Designing a minibinder against dihydrofolate reductase

This site on dihydrofolate reductase from Eubacteriales poses a problem of mixed chemistry. Its helices and loops are rich in lysine and arginine, with an aspartate among them and phenylalanine, leucine and proline close by. A binder has to cover the nonpolar surface without stranding the neighboring charges away from water.

The target sequence is: MIAIAAVDRNWAIGYKGELLISLPEDQKGVFRKYTSGNTVAFGRKTLQTFKDEKLLPKRVNIILTRNESFEKEGAVILHNEDQLRDYENSHPDEKIFLIGGAEVYRTMLHLCDEAIITYINKEFTADAYFPNLDELEDWELSEVEPEVVSAVGVSFNVRHYKRIIN

The starting design, a helical minibinder of 74 residues, is: NEEELEEEFEEEDRRFEEEIAEFVEEMRRRIIRNGGSPEDLARLLKIAADGAVRMMAMGYPPEDLKEHIERALQ

Predicted structure:
């Protein structure tokens, strides 16, 4: 699986349930570009941030929840990491993107072999974080795309990480 | 396929933006008629611009953004 996230200099991803900043060049040029036509996996709290809890169009939606009674028409409901691993193994033609939130990244990152990280060259007030891949021995930075200067006045680089498997 | 996907995004974005631009102009006229301030107009434009990018990235139709704008202005 592939983790995808936008982080600040401290690997922050959100504050009070909201994005740190709205970046058009990231939302369309990274998030939509990579996830459209593919599979996305996310926690129930992330679903609650979508417009009227509507699934993301043009994607297979996997909702990760420990609530065995949870139902959402049109979604794949999975309850633990073993079920998510089994789903990936039984769908080898699907690219699966882990898209958040913080708890899902923290608990499921070990299932990912790659991460696509929009690294924003600013610090924000935050209460939610992505694990700092630069501090993890089993992850390595494999590519840094050229700097993008956003119309909103900040810059970022898209970083590609790969998990080291021995 | 990547070239075809980009062309589809550009066409969808153009149609989305045209429809939202018409709606925002109507909302702008309503704000002015009701004695709204420059701050009210700036808020409308920001909500519409930020919402458009998010809704297009997520793949939602322009009707969802129109609802969002209406609720935010109440």
């Amino acid at each position: 699986m592939i983790a995808i996230a936008a982080v600040d200099r401290n690997w922050a991803i959100g504050y009070k349930g909201e994005l740190l900043i709205s970046l058009p060049e990231d939302q369309k040029g990274v998030f939509r570009k990579y996830t459209s036509g593919n599979t996305v996996a996310f926690g129930r709290k992330t679903l609650q941030t979508f417009k009227d809890e509507k699934l993301l169009p043009k994607r297979v939606n996997i909702i990760l929840t420990r609530n065995e009674s949870f139902e959402k028409e049109g979604a794949v409901i999975l309850h633990n990491e073993d079920q998510l691993r089994d789903y990936e193994n039984s769908h080898p033609d699907e690219k699966i993107f882990l898209i958040g939130g913080a708890e899902v990244y923290r608990t499921m990152l070990h299932l990912c072999d790659e991460a696509i990280i929009t690294y924003i060259n600013k610090e924000f007030t935050a209460d939610a974080y992505f694990p700092n891949l630069d501090e993890l021995e089993d992850w390595e930075l494999s590519e840094v795309e050229p700097e993008v200067v956003s119309a909103v006045g900040v810059s970022f680089n898209v970083r590609h990480y790969k998990r080291i498997i021995n | 396929n990547e070239e075809e996907l980009e062309e589809e995004f550009e066409e969808e974005d153009r149609r989305f933006e045209e429809e939202i631009a018409e709606f925002v102009e109507e909302m702008r006229r309503r704000i002015i008629r009701n004695g709204g301030s420059p701050e009210d107009l700036a808020r409308l434009l920001k909500i519409a611009a930020d919402g458009a990018v998010r809704m297009m990235a997520m793949g939602y139709p322009p009707e969802d953004l129109k609802e969002h704008i209406e609720r935010a202005l109440q």

Every structure and binding outcome here is computed, with nothing measured. Each round makes substitutions in the template, the best design so far, and is judged against it.

1. D64Q is predicted to be deleterious. Asp64, on the binder's third helix, packs against target Lys51 and forms a salt bridge with Lys54. Glutamine still touches both lysines but has no charge to pair with them, and binder Tyr60 also loses its contact with Lys51. The likely lesson is that this position benefits from a negative charge as well as contact.

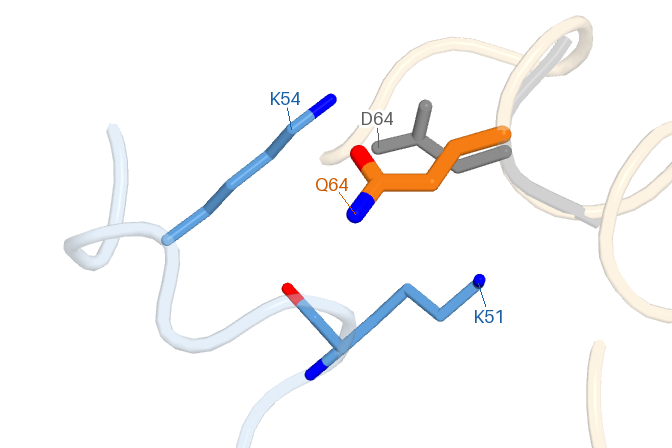
D64Q beside target Lys51 and Lys54, with the old side chain gray, the new one orange and target residues blue. In every panel, a dashed line is a polar contact in that particular model; only those that persist from model to model count as bonds in the text.

2. With A57G/Y60F, computed binding goes down. In the template, Ala57 on the second helix rests against target Gln27, while Tyr60 in the following loop lies against target Lys51, Lys54 and Pro57 and hydrogen bonds to the Lys54 backbone. The variant cannot be placed reliably on the target. Glycine may loosen the helix, and phenylalanine lacks the tyrosine hydroxyl, but the two effects cannot be separated.

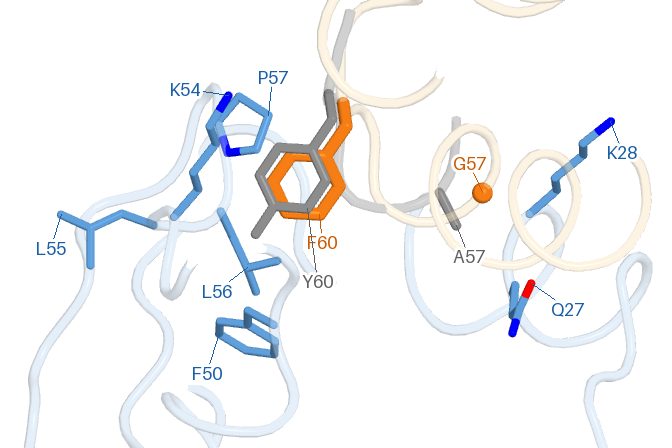
A57G/Y60F with target Gln27, Lys54, Pro57 and their neighbors.

3. F9M/M55W/Y60L/P61M makes predicted binding far weaker. Phe9, on the binder's first helix, normally meets target Arg32 and Ser36; binder Met55, on the second, meets Lys51; and Pro61 in the binder's loop only grazes Lys54. No dependable binding mode emerges for the variant. Losing the rings at positions 9 and 60 is a plausible cause, although the bulky tryptophan or a more flexible loop could contribute.

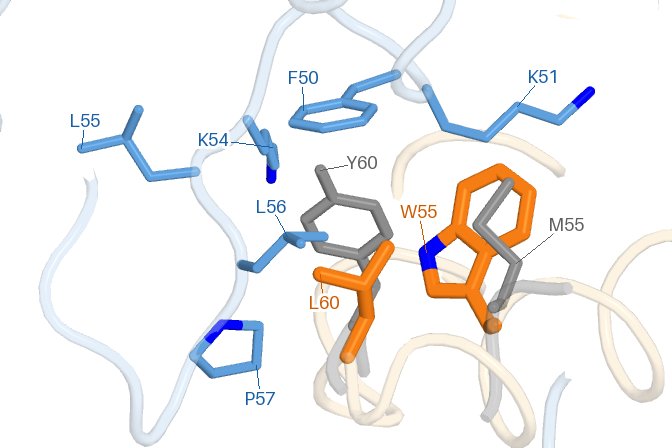
M55W/Y60L near target Phe50, Lys51, Lys54 and Pro57.

4. D13Y/E17S is predicted to be strongly deleterious. Both substitutions remove acids from the binder's first helix, where Asp13 forms salt bridges with target Lys28 and Arg32, and Glu17 just reaches Lys28. The new complex is too uncertain to read. Asp13 has more to lose, which makes it the likelier source of the drop.

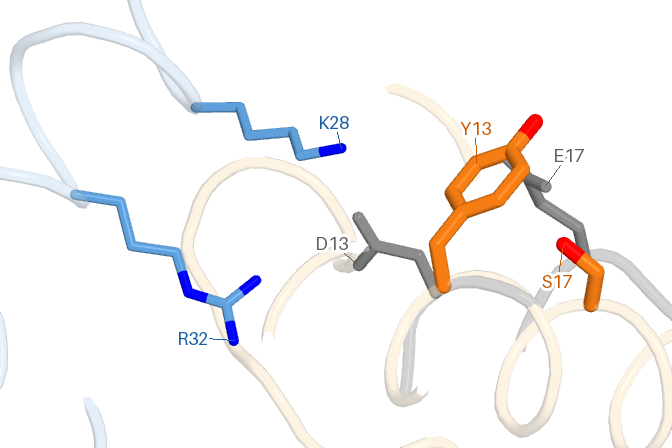
D13Y/E17S opposite target Lys28 and Arg32.

5. After D13V/Y60F, computed binding falls sharply. Valine cannot replace the ion pairs that binder Asp13 makes with target Lys28 and Arg32, and a phenylalanine side chain cannot hydrogen bond to the target's Lys54 backbone. Weakening two separate attachment points could explain why the binder finds no well-defined position.

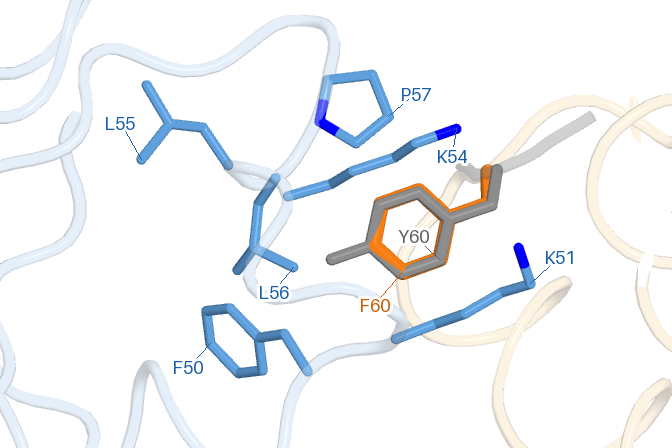
Y60F beside the target loop, including Lys51, Lys54 and Pro57.

6. V53I/M58D gives weaker predicted binding. On the binder's second helix, Val53 touches target Pro24 and Gln27, whereas isoleucine keeps only Pro24. Binder Met58 lies against target Phe50 and Leu56. Aspartate retains Leu56 and the backbone hydrogen bond to target Arg59 but gives up Phe50, and binder Tyr60 slips off Lys51. A carboxylate probably suits this nonpolar patch poorly, though isoleucine may share the blame.

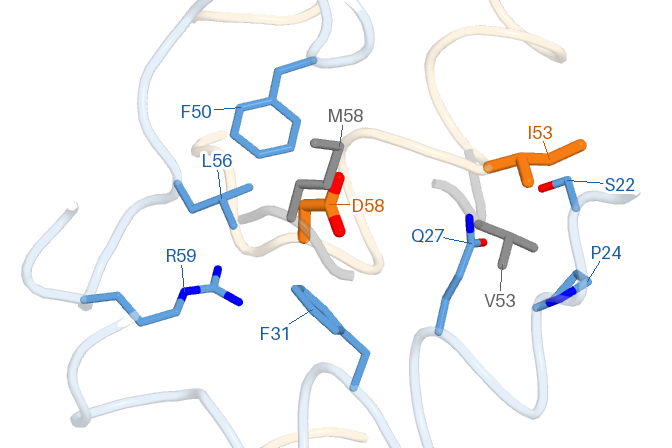
V53I/M58D with target Pro24, Gln27, Phe50, Leu56 and Arg59.

7. A52Q/M55F is predicted to be beneficial, and this design becomes the template. Both positions lie on the second helix, and residue 52 has no persistent target contact before or after. Phe55 packs against target Lys51, as methionine does. A flat, rigid ring may offer a better surface for the hydrocarbon part of the lysine, but the unchanged contacts do not explain the gain or assign it to either substitution.

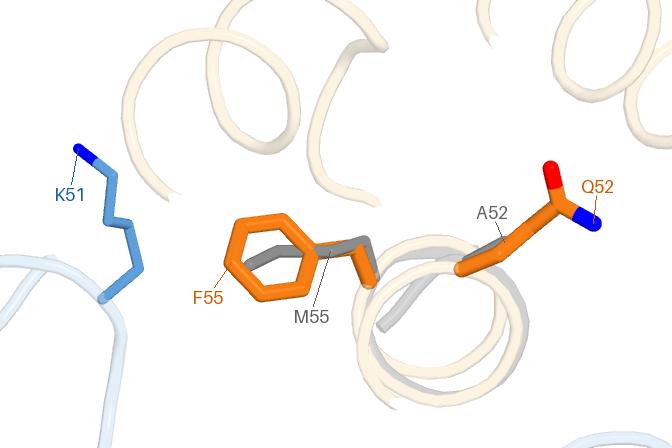
A52Q/M55F shown with target Lys51.

8. With E6V/Y60D/D64S/E67Q, predicted binding is much weaker. Glu6 on the first helix has no regular partner, but binder Tyr60, Asp64 and Glu67 all engage one target loop, the two acids pairing with Lys54 and Lys51, respectively. The variant has no trustworthy docked structure, plausibly because an aromatic ring and both ion pairs are removed together.

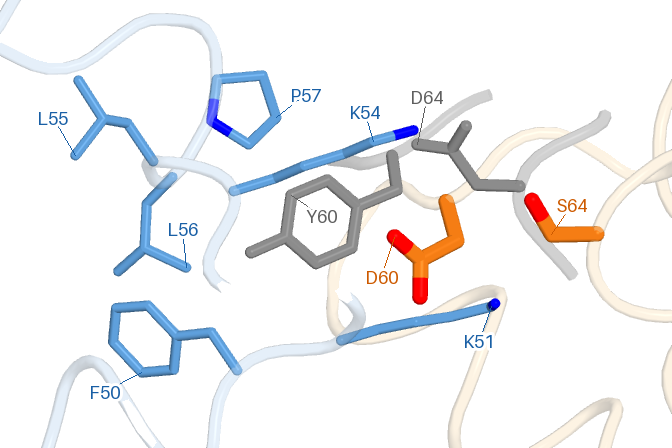
Y60D/D64S near target Lys51, Lys54 and Pro57.

9. M58F is predicted to be neutral, so the template keeps methionine. The ring preserves the packing against target Phe50 and Leu56, the backbone still bonds to Arg59, and target Phe31 now comes within reach. The patch appears to accept either large nonpolar side chain, and an added contact need not bring an advantage.

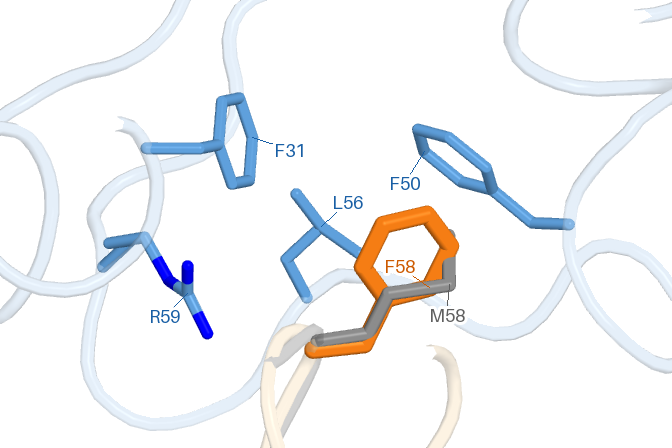
M58F among target Phe31, Phe50, Leu56 and Arg59.

10. F55L lowers computed binding. Leucine still packs against target Lys51, and binder Tyr60 even gains a contact with target Leu56, so the contacts alone do not account for the loss. This single substitution does show that phenylalanine is preferred to leucine here, perhaps for its broad aromatic face. That fits a role for Phe55 in round 7 without proving it.

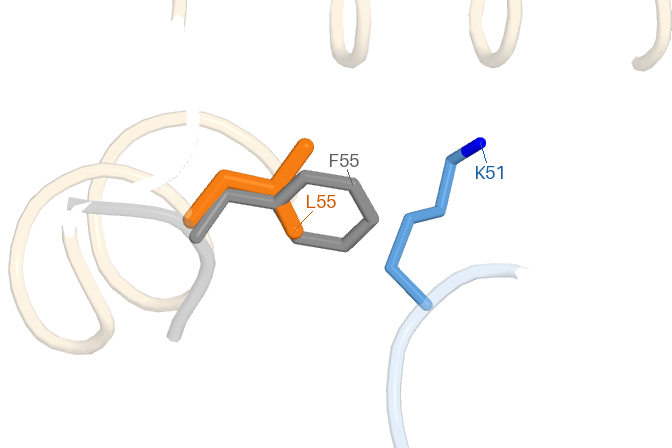
F55L next to target Lys51.

11. F9Y/D13E/M58E/D64E sends computed binding steeply down. Three changes are chemically conservative, adding a hydroxyl to the ring near target Arg32 and lengthening two acids that form salt bridges. M58E instead puts a charge where methionine meets target Phe50 and Leu56. It is the natural suspect, in keeping with round 6, but there is no reliable model of the complex to check.

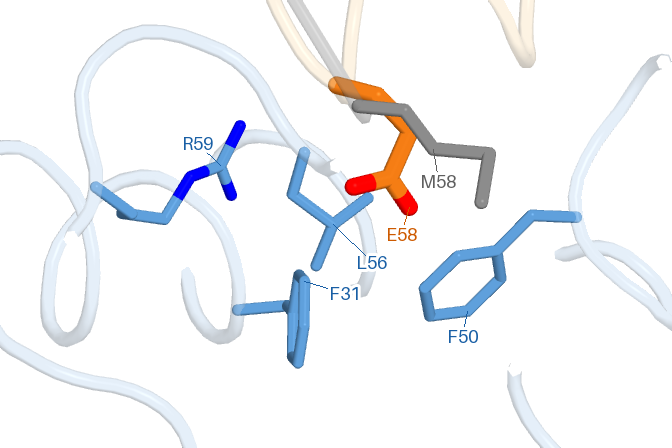
M58E with target Phe31, Phe50, Leu56 and Arg59.

12. E2P/E12Q/D64N/E67I is predicted to be highly deleterious. In the template, Glu2 near the start of the first helix brushes target Lys33, while Glu12, Asp64 and Glu67 pair with target Lys58, Lys54 and Lys51, respectively. The variant's placement is unresolved. Removing four acids probably costs much of the attraction to this basic surface, although that does not mean each one is needed.

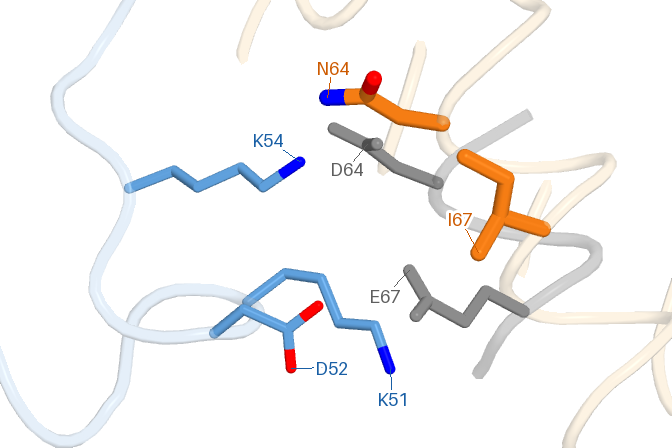
D64N/E67I facing target Lys51, Asp52 and Lys54.

13. With F9W/L45E/A49Y/E67D, computed binding goes up, and all four substitutions enter the template. Trp9 keeps the contacts with target Arg32 and Ser36 and adds Lys33. On the second helix, Tyr49 reaches target Ser22 and Val152 where alanine has no lasting contact, while residue 45 stays unengaged. Asp67 preserves the salt bridge to target Lys51 and also packs against it, though it remains near the like charge of target Asp52. Binder Asp50 and Val53 now engage target Ser22, and binder Arg54 gains a hydrogen bond to Thr49; in exchange, binder Glu12 loses its bridge to Lys58 and binder Met56 leaves Lys28. The larger aromatics plausibly broaden the interface, but no one substitution can take the credit.

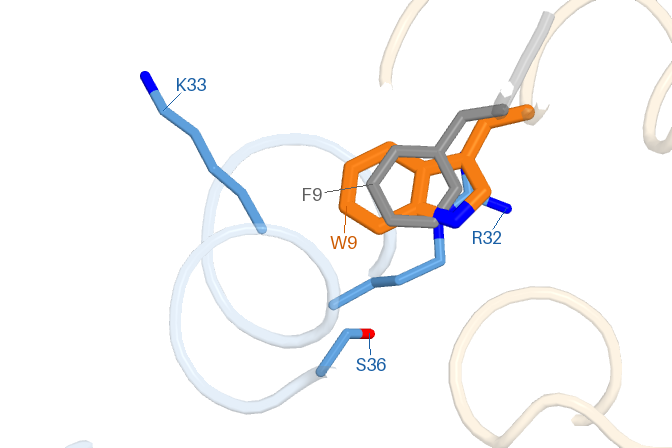
F9W beside target Arg32, Lys33 and Ser36.

14. D13E/V53S/P61H/R71Q weakens predicted binding. Glu13 maintains both bridges to target Lys28 and Arg32, and His61 finds no stable partner. Ser53 keeps target Pro24 but trades packing against Ser22 and Gln27 for a hydrogen bond to Gln27. On the third helix, Gln71 hydrogen bonds to target Lys51 in place of arginine's bridge to Asp52. Binder Tyr49 and Arg54 pick up contacts, but Trp9, Asp50 and Arg54 also lose some. The new interactions apparently fail to repay the losses, with no single cause identifiable.

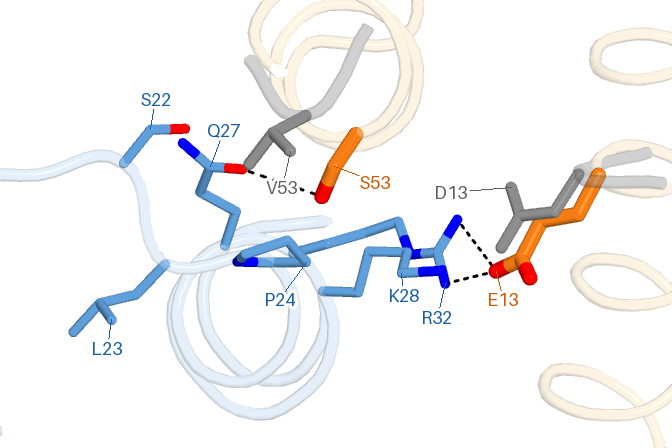
D13E/V53S with target Ser22, Pro24, Gln27, Lys28 and Arg32.

15. D13N/R71I produces a large drop in computed binding. Asn13 offers only a hydrogen bond to target Arg32, where aspartate pairs with both Lys28 and Arg32. Ile71 hardly reaches target Lys51, removing arginine's repulsion there but also its bridge to Asp52, and binder Trp9 loses Ser36. Since asparagine is close to aspartate in shape, lost charge pairing at one or both positions is the simplest reading.

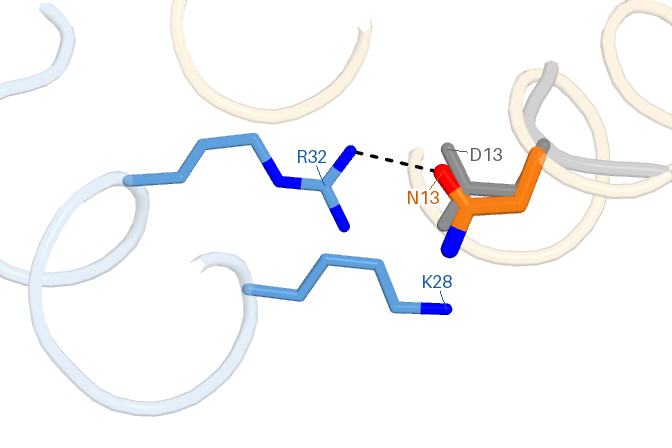
D13N opposite target Lys28 and Arg32.

16. E17R is predicted to be deleterious. In the current template, Glu17 forms a salt bridge with target Lys28, and arginine puts a positive charge beside that same lysine. Binder Asp50 and Val53 also lose their contacts with target Ser22. Repulsion at the first helix may therefore shift the binder enough to disturb the second.

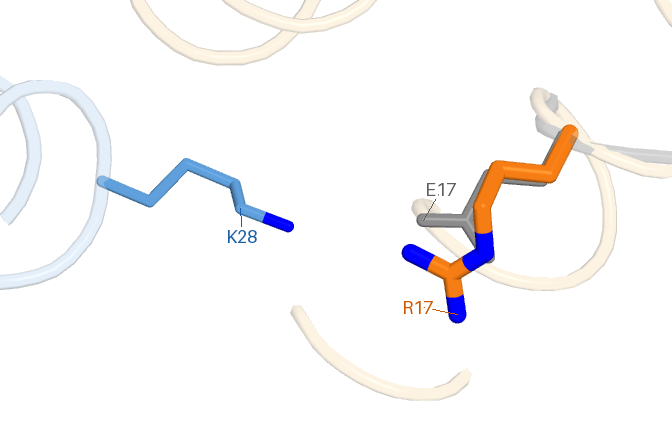
E17R next to target Lys28.

17. For D50N/Y60Q, predicted binding is far weaker. Asn50 loses aspartate's hydrogen bond to target Ser22. Gln60 merely skims target Lys51 and Lys54, whereas tyrosine covers both, along with Leu56 and Pro57, and bonds to the Lys54 backbone. Hydrogen bonds from binder Arg54 to Thr49 and from binder Ala57 to Arg59 disappear too, and new contacts along the first helix do not compensate. Losing the tyrosine looks the greater injury, although it is not tested alone.

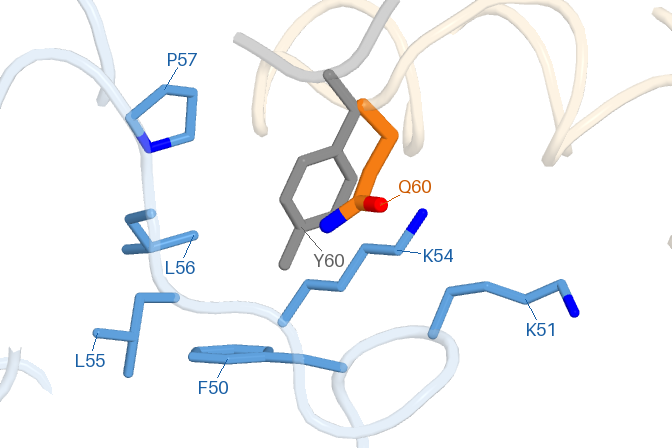
Y60Q near target Lys51, Lys54, Leu56 and Pro57.

18. E12L makes predicted binding stronger and is carried forward. By now Glu12, on the first helix, has only a glancing contact with target Lys58, and leucine itself makes no consistent contact. The changes are in its neighbors: binder Leu5 packs against Lys58, binder Glu8 forms a salt bridge with it, and Trp9 gains a hydrogen bond to target Ser36 while leaving Lys33. The benefit seems indirect, perhaps because leucine favors the helix or lets it settle differently.

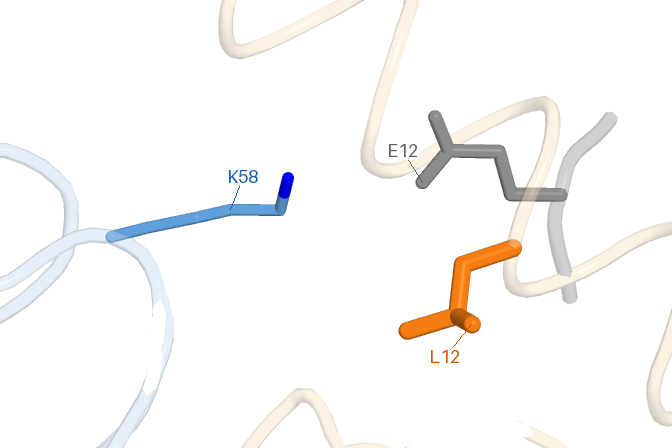
E12L shown with target Lys58.

The best design is the one from round 18. It carries F9W/E12L/L45E/A49Y/A52Q/M55F/E67D, and its predicted binding is far stronger than that of the start, with a confidently modelled interface.

Its sequence is: NEEELEEEWEELDRRFEEEIAEFVEEMRRRIIRNGGSPEDLARLEKIAYDGQVRFMAMGYPPEDLKDHIERALQ

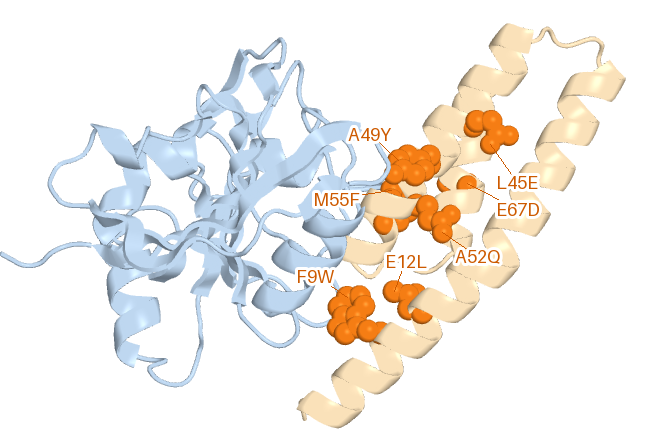
The final complex, with the target pale blue, the binder pale orange and side chains that differ from the start as orange spheres.

For this target, the predictions favor nonpolar and aromatic contacts supported by well-placed acids. Binder position 58 suits methionine or phenylalanine against target Phe50 and Leu56, and position 55 does better with phenylalanine than leucine against Lys51. Binder Tyr60 supplies both packing and a hydrogen bond to the target loop, and every design that replaces it fares worse, though always with other changes present. The favored design also has Trp9 against target Arg32 and Ser36, Tyr49 against target Ser22 and Val152, and Val53 against target Pro24 and Gln27, each supported only by combined substitutions.

Among the charges, the predictions favor binder acids at position 13 for target Lys28 and Arg32, at 64 for Lys54 and at 67 for Lys51, with binder Arg71 retained opposite Asp52. Of these, only Asp64 is tested alone. Placement seems to matter more than total charge, since Glu12 is better replaced by leucine, with Glu8 taking over target Lys58. The changes to avoid, as modelled, are neutralizing the paired acids, putting a positive charge beside target Lys28, introducing a carboxylate at position 58 and giving up the tyrosine at position 60.